Review of a minibinder against a Bacillales ASCH domain-containing protein

The starting design was a 64-residue, four-helix minibinder that lay across strands and loops of its target, an ASCH domain-containing protein from Bacillales. All structures and effects described here are expectations from a structure prediction model, not measurements, and real binding may differ.

Target sequence, possibly one domain of the protein: MTNGIFISIKPPYCKLIKSREKVNEFRSKIPKQPIKYFWVYESAPSSSLKYCAIVGTPVHFPDKVEEVGNGDLSFNEGNSKYTYAYPILKLYELTEAIPLNILKEMYQFSPPQGFAYCARYPELDPYLKNHAQWREVF

Starting design: MTVAEAIEHAESGSPEDEERVRQRNRARARELAREAGLTVRILAVPQRPGETLAELRQRLRRGQ

Folding the sequences together gives this model.
């Protein structure tokens, strides 16, 4: 049983997470089980797996988040299609991003449209946890 | 702490520890917004892809 998922995030929002200007990741649909970490695939043009985000308990609309970063006010006003907010607690960055062609060839990875459970990739998840080289961003 | 250790810690962590980290990260985000001259209300305006808070503030000053 794993408490992790793969998600896709567009490069501009990854930049805001890394600069700490975005403190929540917003979702319209979340897994039924508790999730503690994301493997973050950064979408085109980067098209590579780049981050691990440690996340907290999601906030479910109409419960509110503190309005301090990108997307927070829109979430609270109900003006977005997102009903869940995962606080981003810690961020790690791969020292070498893994490009999509390698992910596909070695792990049969497909970029998730929503999310994919780590159990779907039983070789990739342990590799990222135990063998990949990371730097702590925050 | 390694990624594996961080994940294990998160899986065993208490709600109180989680709340402490959340408040620390919120405090840092407020500090960054203050340094950029933005208020919470300005942050309600959608940032363009790749736009920093400082760039957003400048765009709002120009009426865009």

Binder helix 1 rested V3, A6 and I7 on a hydrophobic patch that included target Y37, W39, I54, Y92 and W134. Helix 2 ran past target T57, L89, R20, E66 and V68. Helix 3 met the stretch from target E67 to L73, and helix 4 reached target E21. Each candidate was made from the incumbent, the best design so far, and compared with it.

1. The substitution Q47->R replaced a binder loop glutamine that lay against target N70 and hydrogen-bonded to it. The candidate outperformed the start in silico and became the incumbent. R47 held no consistent contact with the target, and binder E18 stopped packing against target T57, so the contacts did not explain the gain.

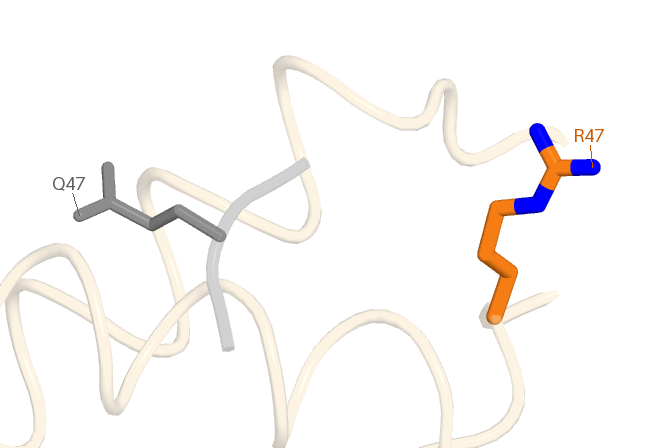
Q47->R, with the old binder laid onto the new pose, the old side chain gray and the new one orange; target residues, blue in close-ups, are too distant to be drawn. Only one of the repeated predictions is pictured each time, with dashes for its possible hydrogen bonds; the text follows the consensus of the predictions, so the two can differ.

2. T2->S changed a loop residue that grazed target Y92, and I7->L changed a helix 1 residue seated on target Y37, W39 and K129. The pair ranked lower and was dropped. L7 kept those partners and added target I54, and helix 3 gained contacts, but binder A6 left I54 and binder M1 lost its backbone hydrogen bond to target Y92. Leucine's different branching may have unsettled helix 1, though neither substitution was tested alone.

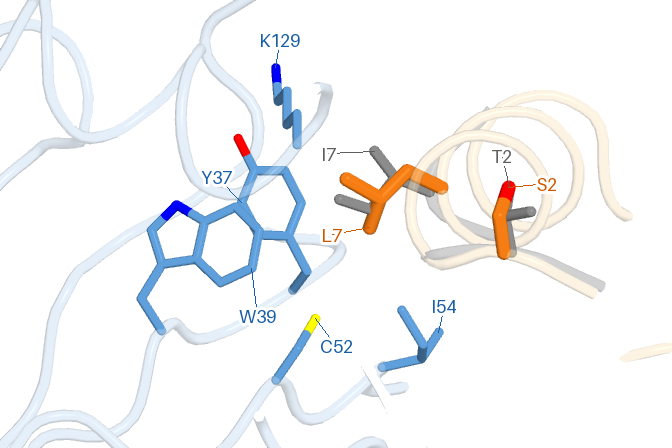
I7->L and T2->S, with target Y37, W39, I54 and K129.

3. In helix 1, A6->S added a hydroxyl to a side chain resting on target I54 and Y92. The predicted effect was negative, and alanine stayed. S6 kept both neighbours and formed a hydrogen bond with Y92, which probably did not repay the cost of removing water from a hydroxyl in a hydrophobic spot.

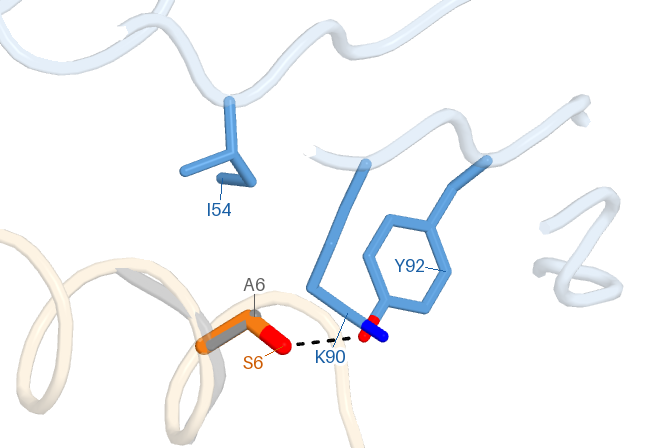
A6->S, with target I54, K90 and Y92.

4. E11->F altered a helix 1 residue touching target N3 and K36, while R24->E reversed a helix 2 charge close to target R20. The result was a predicted gain, and both were carried forward. F11 lay against K36, and E24 formed a salt bridge with R20. Among other shifts, binder R28 gained a hydrogen bond to the target S19 backbone and binder R41 paired with target E67, while binder M1 lost its bond to target Y92. Turning repulsion into attraction at R20 was a plausible cause, but its share could not be separated from that of F11.

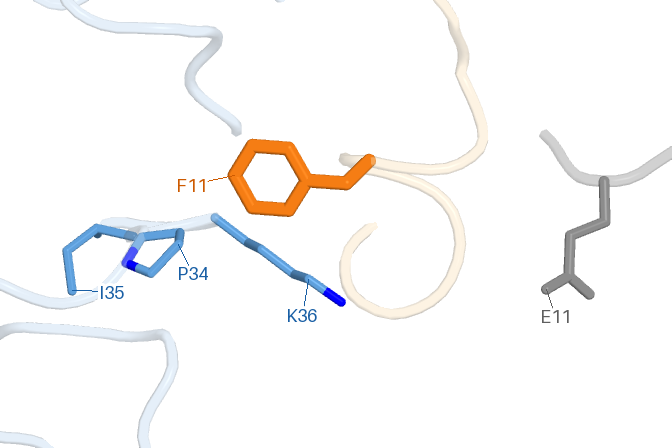
E11->F, with the old binder laid onto the new pose, beside target P34, I35 and K36.

5. I42->Q put a polar side chain at a helix 3 position with no regular target contact. This candidate ranked higher and became the incumbent. Q42 did not engage the target either, but binder M1 regained its bond to target Y92 and binder R47 settled against target E21. The benefit was presumably indirect, perhaps through how helix 3 sat.

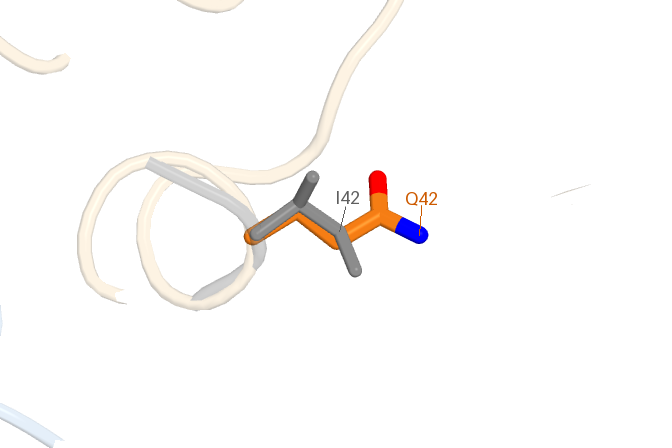
I42->Q, with no target residue near enough to draw.

6. L43->A shortened a helix 3 residue whose backbone hydrogen-bonded to that of target N70. The candidate was expected to be a far weaker binder and was discarded. A43 only skimmed target V68, G69 and N70, without that bond. Some contacts appeared elsewhere, but binder E24 and R28 lost their polar links to target R20 and S19, respectively. Leucine's bulk may have helped hold the binder's helices in position.

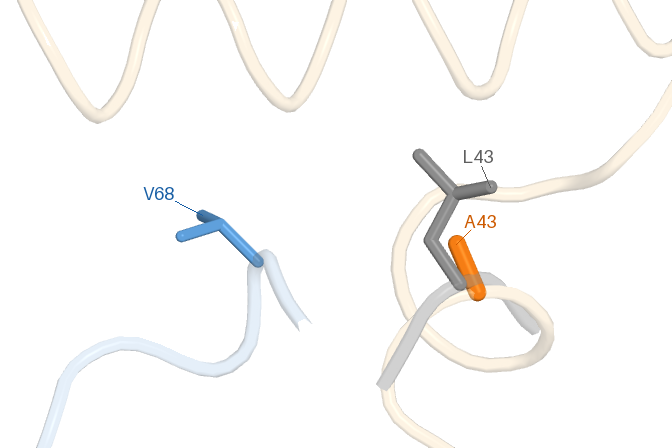
L43->A, beside target V68.

7. R28->M replaced a helix 2 arginine that lay along target R20 and hydrogen-bonded to the target S19 backbone. The predicted effect was neutral, so the incumbent stood. M28 kept the packing without the hydrogen bond, suggesting that the bond was worth little or that removing a positive charge near R20 offset its loss.

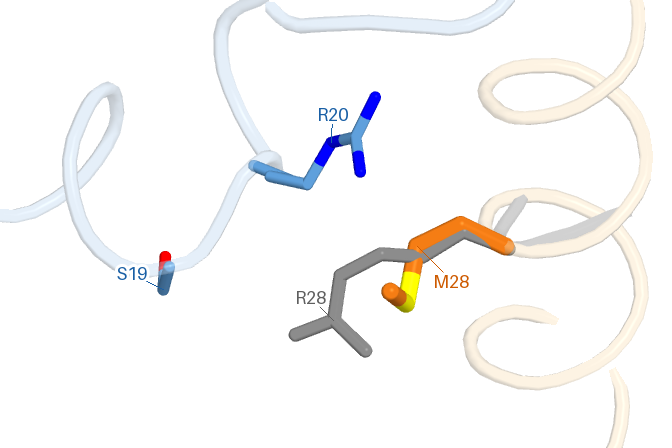
R28->M, with target S19 and R20.

8. A29->I enlarged a helix 2 residue facing target V68, and L53->M changed a helix 4 residue that brushed target E21. Together they underperformed in silico by a wide margin, and neither was kept. Both new residues retained those contacts, but in helix 3, binder V40 left target V68, binder A44 left target E67, and binder L43 lost its bond to target N70. The larger I29 may have wedged the target loop away, although M53 could also have contributed.

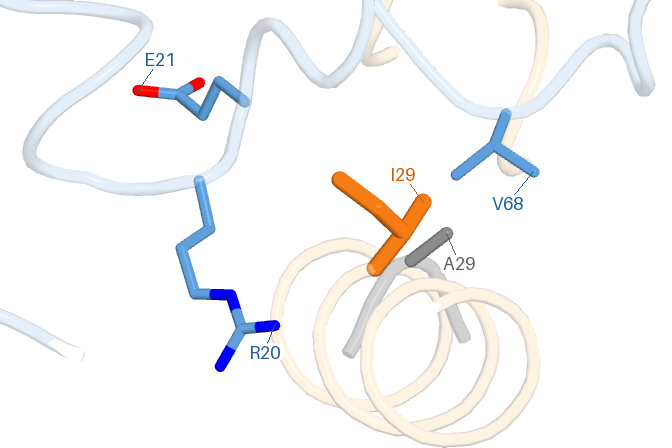
A29->I, with target R20, E21 and V68.

9. P49->L exchanged a binder loop proline that rested on target P12. The candidate ranked about level with the incumbent and was not adopted. L49 reached target Y13 as well as P12, and binder R22 met target E66. The added hydrophobic contact may have been balanced by the loss of proline's rigidity.

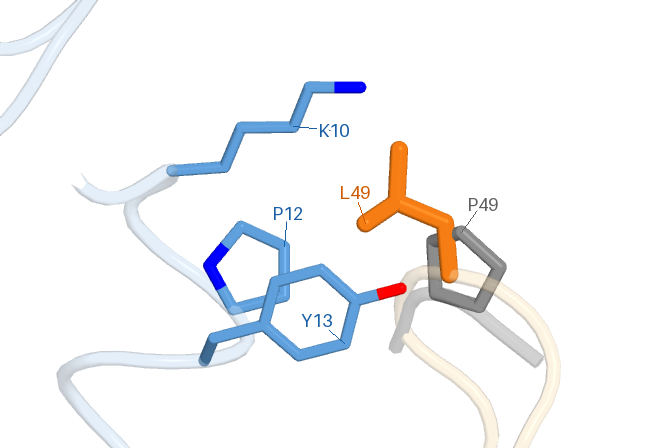
P49->L, with target K10, P12 and Y13.

10. A44->M lengthened a helix 3 residue that nestled against target E67 and L73 and made backbone-to-backbone hydrogen bonds with target G71 and L73. A large predicted loss followed, and alanine was retained. M44 additionally touched target V68 and G69, but those backbone bonds disappeared, as did the bonds from binder L43 and R47 to target N70. The long side chain probably kept the two backbones apart.

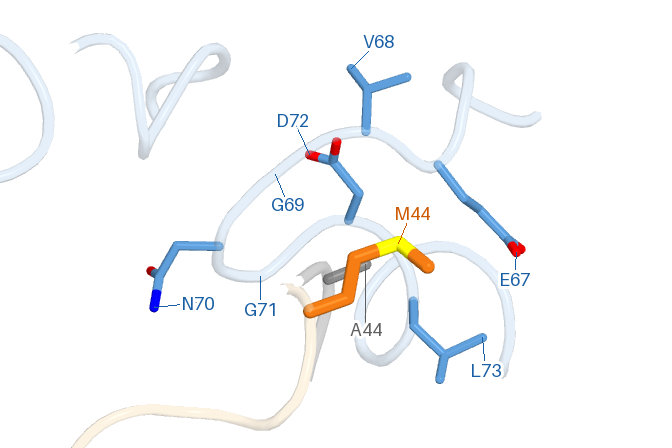
A44->M, with the target stretch from E67 to L73.

11. L43->I placed an isomer of leucine at the helix 3 position whose backbone bonded to target N70. Predicted binding was essentially unchanged, and leucine stayed. Like A43, I43 lost that bond and only grazed target V68, G69 and N70; binder V40 and R47 also gave up some packing. The missing bond alone therefore could not explain candidate 6, and hydrophobic bulk seemed the likelier requirement.

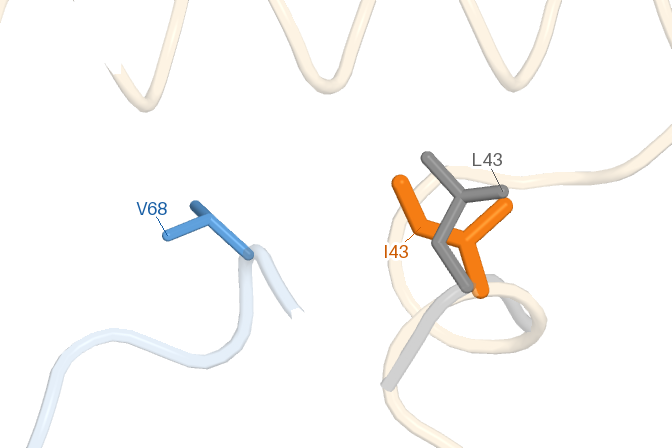
L43->I, beside target V68.

12. R47->Q restored the starting loop residue, replacing an arginine that by now lay against target E21, formed a salt bridge with it, and bonded through its backbone to target N70. The reversion underperformed in silico and was dropped. Q47 kept only the backbone bond. Losing the charge pair probably mattered here, though arginine had also been favored in candidate 1 without it.

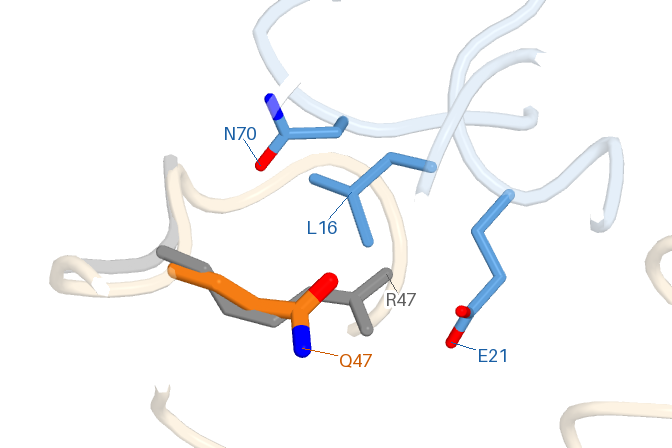
R47->Q, with target L16, E21 and N70.

13. A4->I, at a helix 1 position on the fringe of target K129 and N130, was combined with R47->Q, which again removed the partner of target E21. This candidate was expected to be a weaker binder, and the incumbent remained. I4 stayed peripheral, while Q47 touched target L16 and kept its backbone bond to target N70. The result resembled the reversion alone, suggesting that isoleucine offered little compensation.

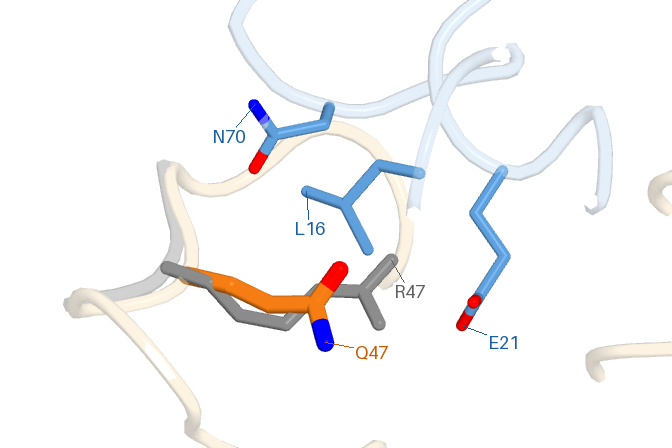
R47->Q in candidate 13, with target L16, E21 and N70.

14. A29->V added branching to the helix 2 alanine that sat against target V68. The predicted effect was strongly negative, and it was not kept. V29 still touched V68, but binder L43 lost its bond to target N70, and binder A44 lost its packing against target E67 and its bond to target G71. This single substitution supported the reading of candidate 8: extra bulk here appeared to disturb helix 3's fit against the loop.

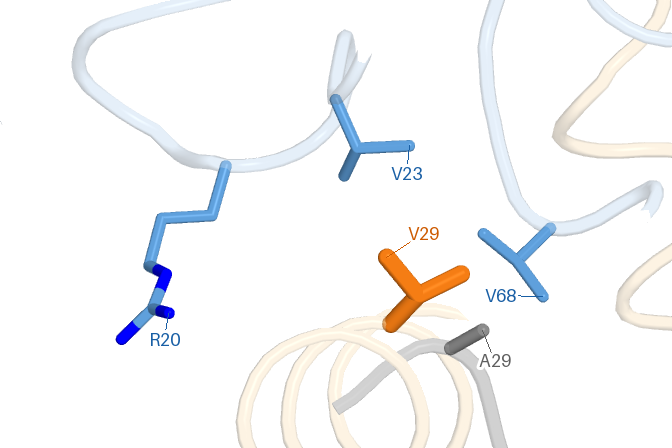
A29->V, with target R20, V23 and V68.

15. V3->F enlarged a helix 1 residue set among target W39, Y92 and W134, and L53->F changed the helix 4 residue lightly touching target E21. The candidate ranked far lower and was set aside. F3 added target C52 and K129, and F53 lay more fully against E21. However, binder M1 lost its bond to target Y92, and binder A6 and I7 lost target I54 and K129, respectively. The ring at position 3 may have lifted helix 1, but the two substitutions were not tested apart.

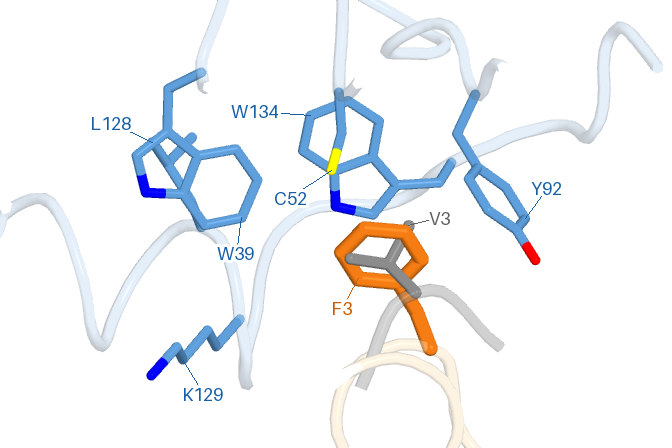
V3->F, with target W39, C52, Y92, K129 and W134.

16. V21->Q made a helix 2 residue on target L89 polar, while V45->Y enlarged a loop residue that skimmed target N70, G71 and L73. The predicted loss was large, and neither was adopted. Q21 still met L89, and Y45 leaned on L73, while binder R41 lost that contact and binder L43 lost its bond to N70. An amide against leucine, crowding by tyrosine, or both could have been responsible.

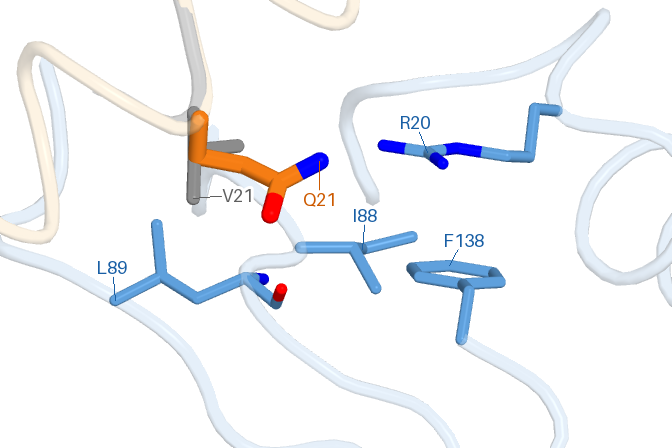
V21->Q, with target R20, I88, L89 and F138.

The best design overall was candidate 5, carrying E11->F, R24->E, I42->Q and Q47->R. It ranked far higher than the start, and its interface was predicted with confidence.

Final design: MTVAEAIEHAFSGSPEDEERVRQENRARARELAREAGLTVRQLAVPRRPGETLAELRQRLRRGQ

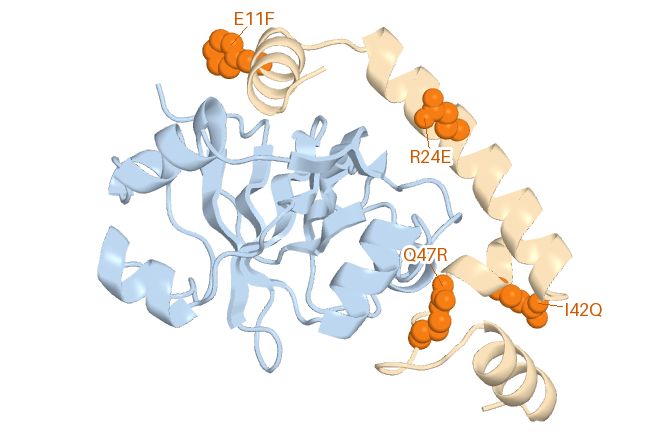
The final complex, with the target pale blue, the binder pale orange and the side chains that differ from the start as orange spheres.

On the target's hydrophobic patch around W39, I54 and Y92, the predictions favored compact nonpolar side chains: binder V3, A6 and I7. Serine at 6 ranked lower, as did paired substitutions containing F3 or L7. Along helix 2, the favored design kept binder V21 on target L89, with hydrogen bonds from binder E18 to target T57 and binder N25 to target R20. It also matched charges, pairing binder E24 with target R20, binder R26 with target E66, binder R41 with target E67 and E77, and binder R47 with target E21. Of these charged positions, only 47 was tested alone. Glutamine was preferred to isoleucine at binder position 42, while M28 and L49 were tolerated without benefit.

The clearest predicted preference was for a close fit to the target stretch from E67 to L73. That meant alanine at binder positions 29 and 44, apparently leaving room for backbone hydrogen bonds, and a bulky aliphatic residue, leucine or isoleucine, at 43. The predictions argued against enlarging those alanines, trimming position 43, or adding side-chain contact at the expense of the surrounding fit.